Mutations in a nanobody designed against a DUF2513 protein

The target was a DUF2513 domain-containing protein from Negativicutes.

Target sequence: MKLNYDLIREILFKIEEISDGYTNYESQSFVEECFPEYPNNVVLYHLKYLRQSKLIEPMDSDWIIDLTPQGHEYLNNIRTDTAWSQVKTKIQPLGSVALSVVAEVAKSLALSKLGL

Starting nanobody, numbered sequentially along the chain: QVQLVESGGGSVQAGGSLRLSCAASGKLLDSYIAGWFRQAPGKEREGVAALFVGSRETYYADSVKGRFTVSLDNAKNTVYLQMNSLKPEDTALYYCAALEQGYGYGSDDDGIFYWGQGTQVTVSA

This is the structural model for those sequences.
């Protein structure tokens, strides 16, 4: 399944919003309650990808507890609509890329705003 | 809300060292990037060093690579800039800065910058 980077961003925002650091959310219930506009299998696919990418925890089950430190940093790099639009413009000519590539582009753009 | 106070500036001879400190009175650990900027008289402010607070990755302007080191002490809520092998061209007012995650107000925000008042560094030939 092709990665939907916009959906990934929305999933990370929702987990940040609902997480208290301790409560376990079942993935099927999370998908049905928070993303009813998507086919369940699409959202579940992206949740699996986020676990494999170490952006959400736990990584070895179907539960959702929280963003990892890496997940928080990734989200912060793309948090504003302006930042996200700039990242998407940079990654579009690269085709389908791993999330690690999106993260590196996002960091580079954040650094350029700091003059680095 | 974060308030930043720089200290450690002063006068040194070329080849000397200084360590700048930036004490935060708030949630520096919640900041997305912490960093240092400088402005020499008659020049634009330029980025010197940055630290991504989550990953602790550090980045430097080419003019200071290998000479300057940025670091974070979580216990003291303080960011440091260790400046070694100082040159006269490093003379500037040095600012600590923090970039906090943007709020959805206006949705076009690039994040919120917090700035200190600056500390003067003067390097004599």
């Amino acid at each position: 399944m092709k990665l939907n980077y916009d959906l990934i961003r929305e999933i990370l925002f929702k987990i940040e919003e609902i997480s208290d650091g301790y409560t376990n959310y079942e993935s099927q219930s999370f998908v049905e309650e928070c993303f009813p506009e998507y086919p369940n299998n699409v959202v579940l696919y992206h949740l699996k990808y986020l676990r494999q990418s170490k952006l959400i925890e736990p990584m070895d089950s179907d539960w959702i507890i929280d963003l990892t430190p890496q997940g928080h940093e990734y989200l912060n790099n793309i948090r504003t609509d302006t930042a996200w639009s700039q990242v998407k413009t940079k990654i579009q000519p690269l085709g389908s890329v791993a999330l690690s590539v999106v993260a590196e582009v996002a960091k580079s753009l954040a650094l350029s705003k700091l003059g680095l | 809300q974060v308030q930043l106070v720089e200290s450690g500036g002063g006068s040194v001879q070329a080849g000397g060292s200084l360590r700048l400190s930036c004490a935060a009175s708030g949630k520096l650990l919640d900041s997305y990037i912490a960093g240092w900027f400088r402005q020499a008289p008659g020049k634009e402010r330029e980025g010197v060093a940055a630290l991504f607070v989550g990953s602790r990755e550090t980045y430097y302007a080419d003019s200071v690579k290998g000479r300057f080191t940025v670091s974070l002490d979580n216990a003291k809520n303080t960011v440091y800039l260790q400046m070694n092998s100082l040159k006269p061209e490093d003379t500037a007012l040095y600012y600590c800065a923090a970039l906090e995650q943007g709020y959805g107000y206006g949705s076009d925000d690039d994040g919120i910058f917090y700035w200190g008042q600056g500390t003067q560094v003067t390097v004599s030939a």

All structures and effects on binding were computed rather than measured, and reflect how a structure prediction model judged the interface.

The first mutant carried Ser55Thr in CDR2, where the serine hydrogen-bonded to target Glu73. With this mutation, the nanobody was predicted to bind more readily. Threonine kept a hydrogen bond to Glu73, though not the backbone one, and packed against target Pro69, Gln70 and Glu73, probably helped by its extra methyl group. The mutant became the parent, the design on which further mutations were made and judged.

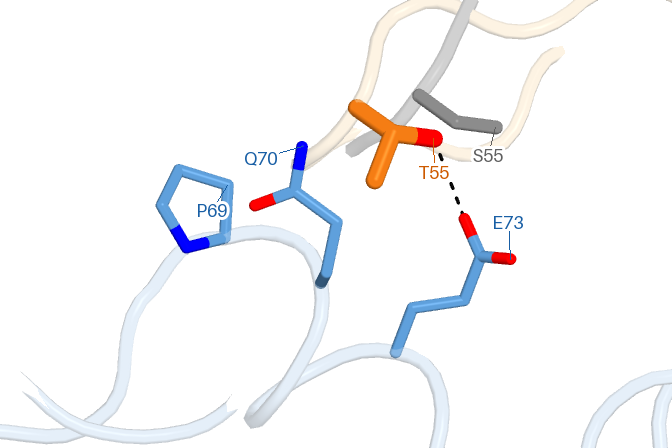
Ser55Thr beside target Pro69, Gln70 and Glu73, with the old side chain gray, the new one orange and target residues blue. These views use one predicted model apiece and draw its polar contacts as dashes; a bond that most other predictions lack is treated as absent in the text.

Gly54Ala changed the neighboring CDR2 residue, which grazed target Pro69. The model expected binding to rise. Alanine lightly touched target Pro69, His72 and Glu73, and may have filled a small gap or steadied the loop. The mutation was kept.

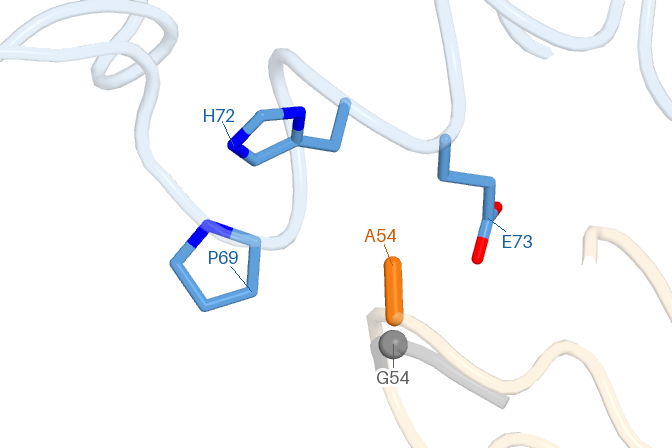
Gly54Ala with target Pro69, His72 and Glu73.

Ser31Asn in CDR1 was paired with Tyr103Arg in CDR3. The serine had no persistent target contact, and the tyrosine brushed target Thr80. Relative to the parent, the modelled mutant probably bound better. Asn31 and Arg103 only skimmed target Asn76 and Arg79, respectively, but other contacts shifted. Binder Asp30 and Gln101 gained hydrogen bonds to target Asn76 and Asn77, from which binder Tyr32 disengaged, and binder Leu99 settled against target Lys113. This rearrangement may explain the gain, which could not be assigned to either mutation. Both were carried forward.

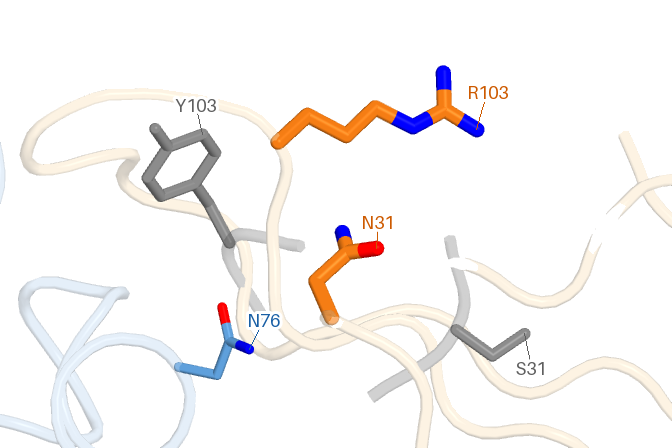
Ser31Asn and Tyr103Arg with target Asn76, the old binder superimposed on the new pose.

Ala50Met enlarged a CDR2 residue in marginal contact with target Leu111, Leu114 and Leu116. The swap produced a weaker predicted binder. Methionine packed against Leu114 and Leu116, while binder Leu99 shifted from target Lys113 to Leu114. The longer side chain suited this hydrophobic patch chemically but may have crowded it. Ala50 was retained.

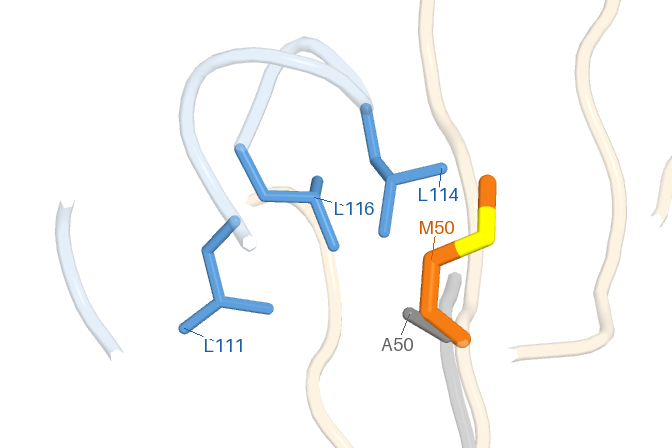
Ala50Met with target Leu111, Leu114 and Leu116.

Gly104Ile replaced a CDR3 glycine that lightly touched target Phe13 and Arg79. Judged against the parent, it conferred greatly diminished predicted binding. Isoleucine only grazed Arg79, and the contacts did not explain so large a drop. The loop may need a backbone shape that a branched residue adopts poorly. Gly104 stayed.

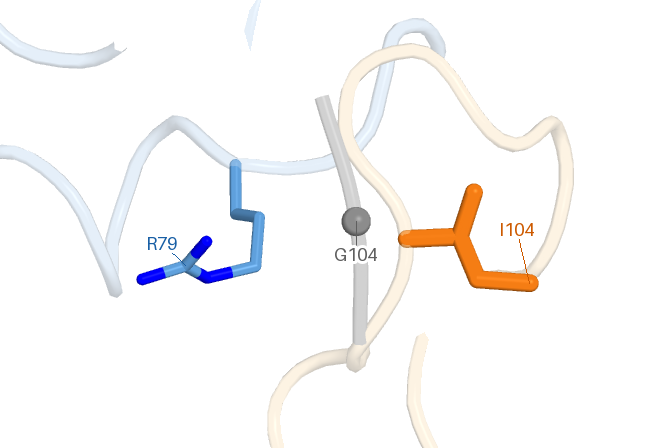
Gly104Ile with target Arg79.

Asp30Glu and Ile33Phe were combined in CDR1, where Asp30 made a backbone hydrogen bond with target Asn76 and Ile33 rested on target Leu114. The pair was a large loss for computed binding. Phe33 still met Leu114, but Glu30 had no stable contact. Binder Phe52 lost its packing with target Lys107 and Ala110, as did binder Leu99 with target Lys113, despite new hydrogen bonds from binder Tyr32 and Asp110. The added ring may have displaced its neighbors, although its effect was not isolated. Neither mutation was kept.

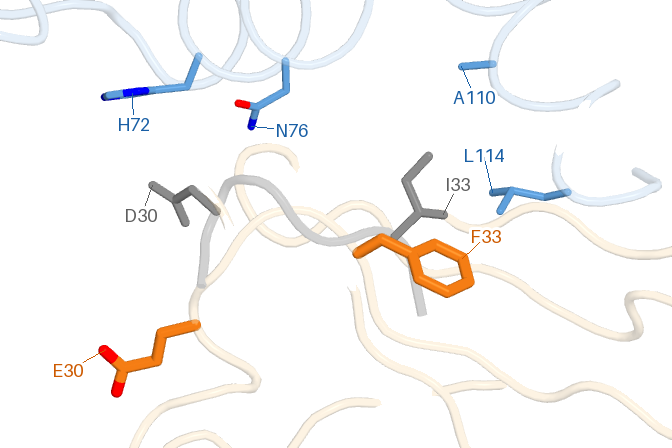
Asp30Glu and Ile33Phe with target His72, Asn76, Ala110 and Leu114.

Leu99Asn altered the CDR3 leucine lying against target Lys113. The nanobody was now predicted to bind far less readily. Asparagine made no lasting contact, and although binder Tyr32 returned to target Asn76 and Asn77, binder Asp30 and Gln101 lost contacts with Asn76. A polar amide was probably a poor substitute for leucine against the lysine's aliphatic stem. The parent was unchanged.

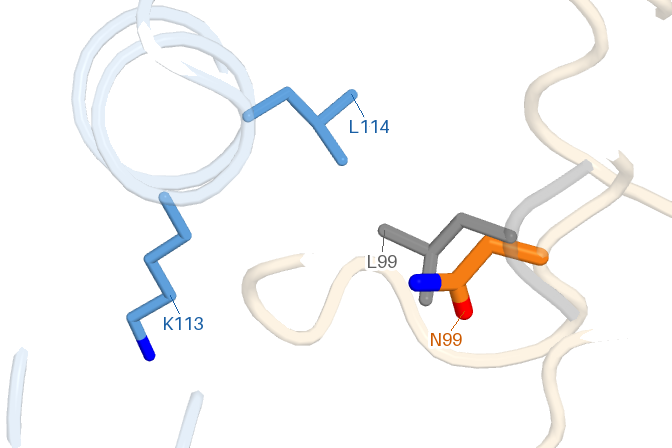
Leu99Asn with target Lys113 and Leu114.

Ala54Leu revisited CDR2, where the alanine by now packed against target His72 and Glu73. The model expected binding to fall. Leucine reached the same residues, but binder Asp30, Phe52 and Thr55 lost contacts with target Asn76, Ala110 and Pro69, respectively. Since alanine outperformed both glycine and leucine, the site appeared to suit a methyl group and little more. Ala54 remained.

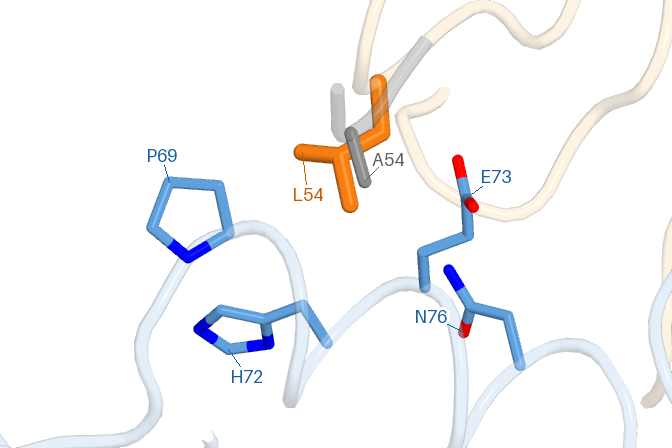
Ala54Leu with target Pro69, His72, Glu73 and Asn76.

Asp109Arg reversed the charge of a CDR3 residue that formed a backbone hydrogen bond with target Thr80. Relative to the parent, predicted binding was about the same. Arginine merely brushed Thr80, and binder Asp110 lost its salt bridge to target Lys113, while binder Gly104 gained a backbone hydrogen bond with target Arg79. These changes may have offset one another. The mutation was not adopted.

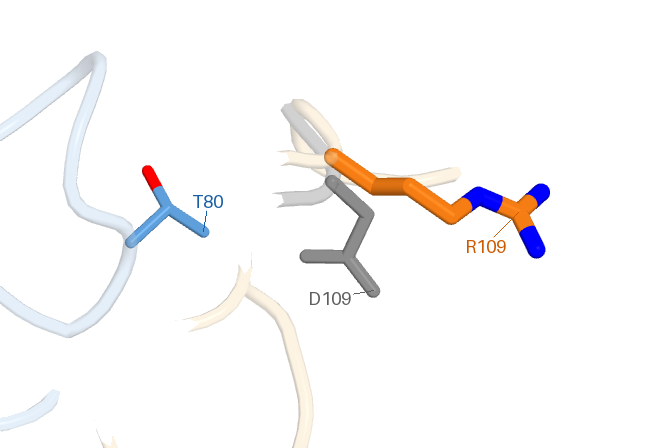
Asp109Arg with target Thr80.

Asp30Val and Ile33Tyr changed the CDR1 residues that bonded to target Asn76 and packed against target Leu114, respectively. The mutant ended up a much weaker binder in the model. Val30 only grazed target His72, whereas Tyr33 hydrogen-bonded to target Glu73 and Asn77 and lay against Ala110, Leu111 and Leu114. Binder Phe52, however, left target Lys107, Ala110 and Leu111 for His72 and Asn76. As with Phe33, an aromatic ring may have dislodged Phe52, though both mutants also lacked Asp30. The pair was discarded.

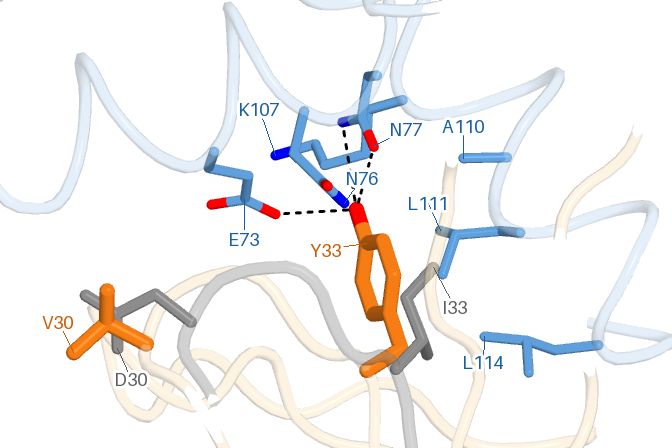
Asp30Val and Ile33Tyr with target Glu73, Asn76, Asn77, Lys107, Ala110, Leu111 and Leu114.

Phe52Ser and Glu57Asp shortened two CDR2 side chains. Phe52 packed against target Glu73, Lys107, Ala110 and Leu111, and Glu57 formed a salt bridge with Lys107 while sitting near the like-charged Glu73. Compared with the parent, the pair conferred sharply reduced predicted binding. Ser52 hydrogen-bonded to Glu73 but lacked the ring's packing, and Asp57 stayed near Glu73 without bridging to Lys107. Binder Tyr59 also lost its hydrogen bond to that lysine. Lost packing, poorer charge pairing or both could have been responsible, and neither mutation was retained.

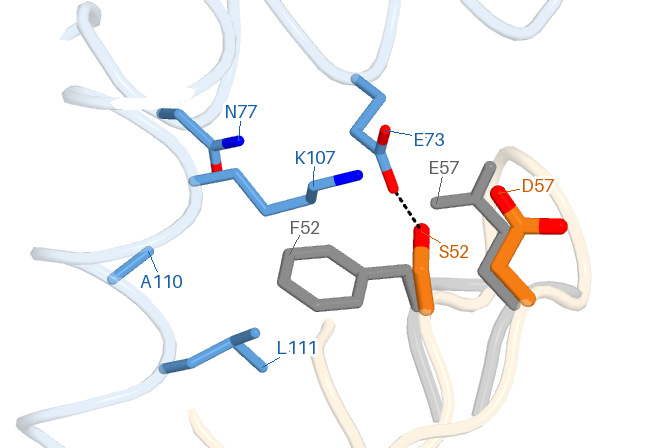
Phe52Ser and Glu57Asp with target Glu73, Asn77, Lys107, Ala110 and Leu111.

Thr55Asp was combined with Asp109Leu. Thr55 touched target Pro69 and hydrogen-bonded to target Glu73, and Asp109 had its backbone bond with target Thr80. The combination was a loss for predicted binding. Asp55 kept the packing and gained a salt bridge with target Lys107, but placed a negative charge beside Glu73, and binder Tyr59 lost its bond to Lys107. Leu109 scarcely reached Thr80. Charge repulsion was a plausible cause, though the leucine could have contributed. The parent stood.

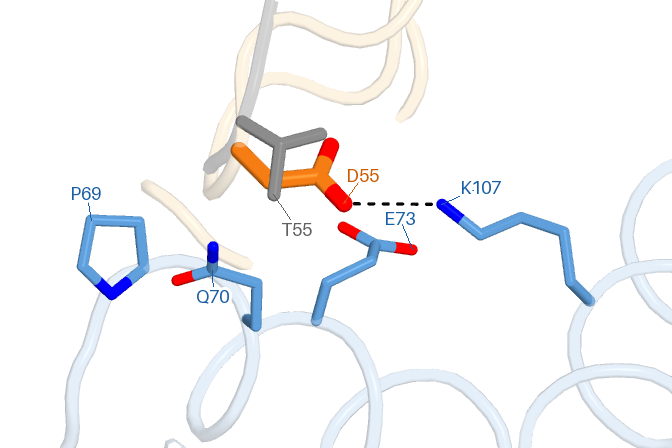
Thr55Asp with target Pro69, Gln70, Glu73 and Lys107.

Leu29Gly in CDR1 accompanied Tyr105Arg in CDR3. The leucine had no consistent target contact, and the tyrosine lay against target Glu10 and Phe13. With these mutations, the nanobody was expected to bind more readily. Arg105 preserved the Phe13 packing and formed a salt bridge with Glu10, while binder Gly104 and Gly106 gained backbone hydrogen bonds with target Arg79. Gly29 remained disengaged. The new charge pair offered a likely explanation, but the mutations were not tested separately. Both entered the parent.

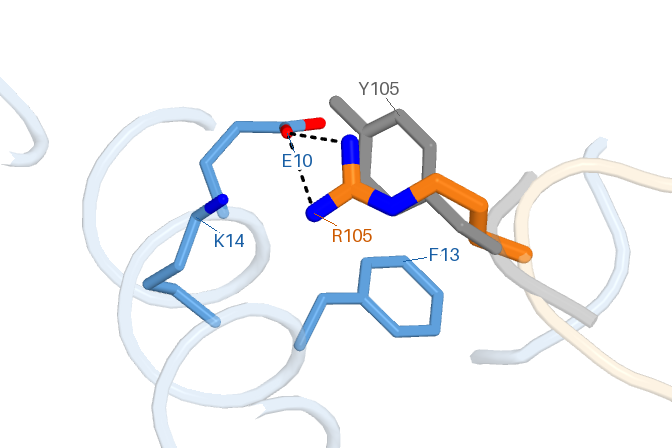
Tyr105Arg with target Glu10, Phe13 and Lys14.

Phe52Met was paired with Gln101Tyr in CDR3. Phe52 contacted target Glu73, Lys107, Ala110 and Leu111, while Gln101 packed against target Asn76 and hydrogen-bonded to Asn77. The model expected binding to fall steeply. Met52 no longer packed against Ala110, and Tyr101 met Asn76 without bonding to Asn77. Binder Leu99 and Phe113 also lost their packing with target Lys113. Methionine may have filled the ring's space poorly, or tyrosine may have been too bulky for the amide's site. Both mutations were dropped.

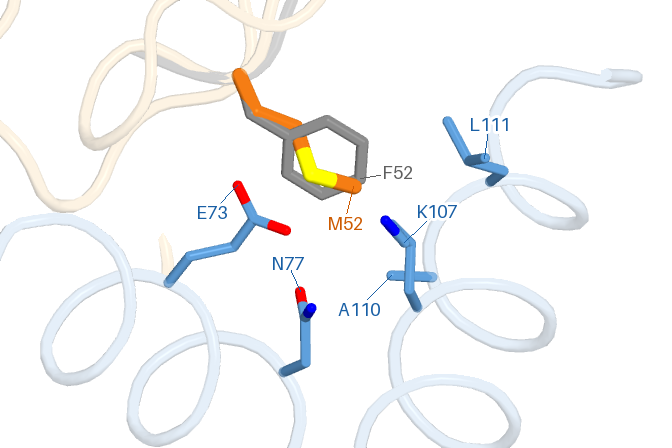
Phe52Met with target Glu73, Asn77, Lys107, Ala110 and Leu111.

Thr55Ser restored the starting residue where threonine packed against target Pro69 and Glu73 and hydrogen-bonded to the latter. Relative to the parent, the modelled mutant probably bound worse. Serine maintained the Glu73 interactions but lost Pro69, supporting the inference that threonine's methyl group supplied useful packing. Thr55 was kept.

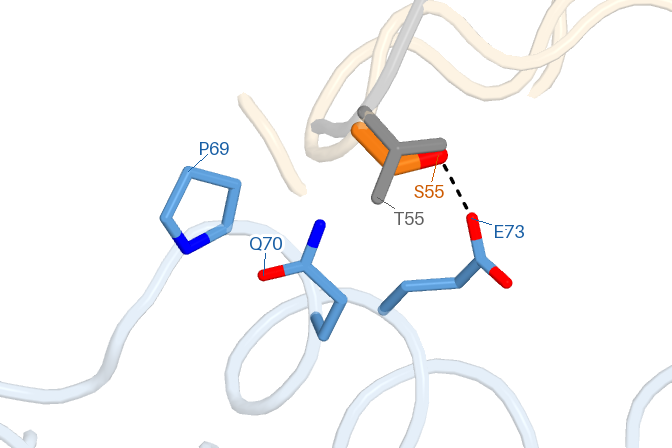
Thr55Ser with target Pro69, Gln70 and Glu73.

Phe52Lys and Asp109Leu replaced the ring lying among target Glu73, Lys107, Ala110 and Leu111 and the aspartate bonded to target Thr80. The swaps gave a far weaker predicted binder. The model could not place it reliably on the target, so no new contacts could be assigned. A charged lysine was probably ill suited to a partly hydrophobic site beside target Lys107, although a contribution from Leu109 could not be excluded. Neither mutation was carried forward.

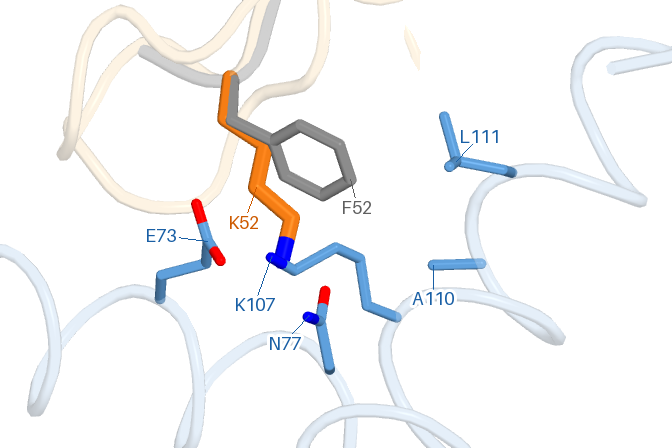
Phe52Lys, with the mutant superimposed on the parent's pose, beside target Glu73, Asn77, Lys107, Ala110 and Leu111.

Asp109Lys changed only the CDR3 residue with the backbone bond to target Thr80. Judged against the parent, it conferred essentially no change in computed binding. Lysine touched Thr80 only lightly, suggesting that neither the bond nor the negative charge was essential. The parent kept Asp109.

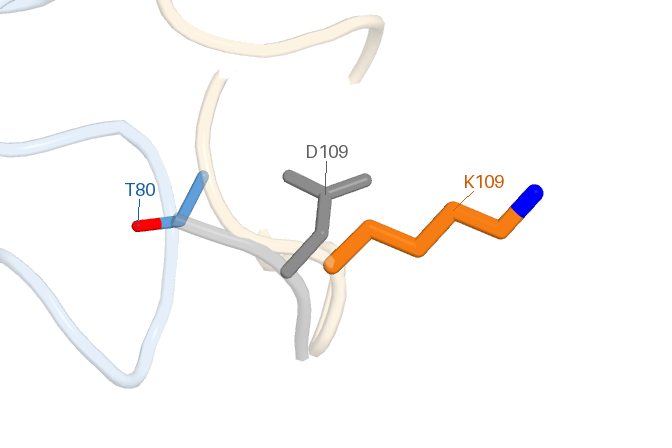
Asp109Lys with target Thr80.

Asp109Gln put an uncharged amide in place of the same aspartate, bonded to target Thr80. It was predicted to be roughly binding-neutral. Like arginine and lysine, glutamine just grazed Thr80, consistent with a position that tolerates varied polar side chains. It was not adopted.

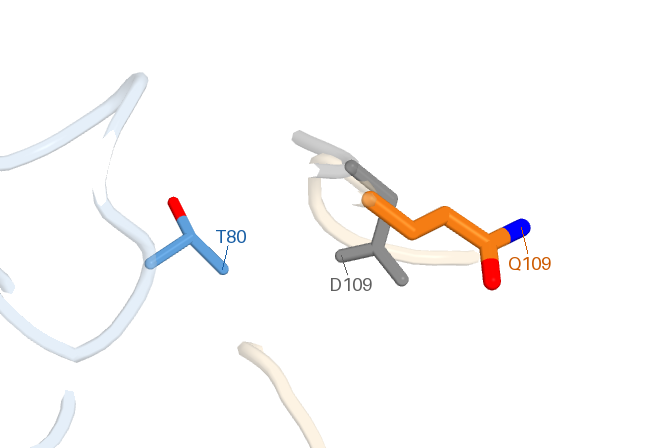
Asp109Gln with target Thr80.

The best design carried Leu29Gly, Ser31Asn, Gly54Ala, Ser55Thr, Tyr103Arg and Tyr105Arg. It was predicted to bind far better than the starting nanobody, and its interface was modelled with confidence.

Final sequence: QVQLVESGGGSVQAGGSLRLSCAASGKLGDNYIAGWFRQAPGKEREGVAALFVATRETYYADSVKGRFTVSLDNAKNTVYLQMNSLKPEDTALYYCAALEQGRGRGSDDDGIFYWGQGTQVTVSA

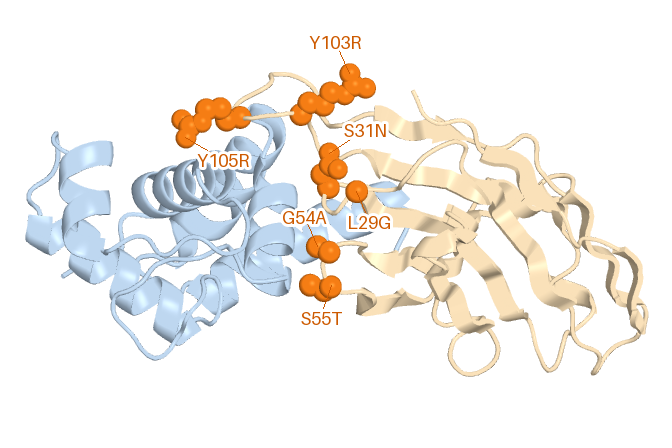
The final complex, with the target pale blue, the binder pale orange and side chains that differ from the start as orange spheres.

Overall, the predictions favored a closely fitted CDR2, with aromatic Phe52 against target Glu73, Lys107, Ala110 and Leu111, small Ala54 beside target His72, and Thr55 both packing against target Pro69 and bonding to Glu73. Binder Glu57 and Tyr59 provided polar partners for target Lys107, while hydrophobic binder residues Ile33, Phe37, Ala50 and Phe113 surrounded target Leu114. In CDR3, the favored design set nonpolar Leu99 and acidic Asp110 against target Lys113, the Gln101 amide at target Asn77, and basic Arg105 by target Glu10 and Phe13. Binder Gly104, Gly106 and Ser107 made backbone hydrogen bonds along target Arg79 and Asp81, and position 109 accepted several polar residues without benefit.

The predictions disfavored bulky replacements at binder positions 50, 54 and 104 and a polar one at 99. On the less direct evidence of paired mutations, they also disfavored an aromatic ring at 33, an acid at 55 and removal of the ring at 52. Added contacts at one position tended not to improve predicted binding when the packing of binder Phe52 or Leu99 was disturbed.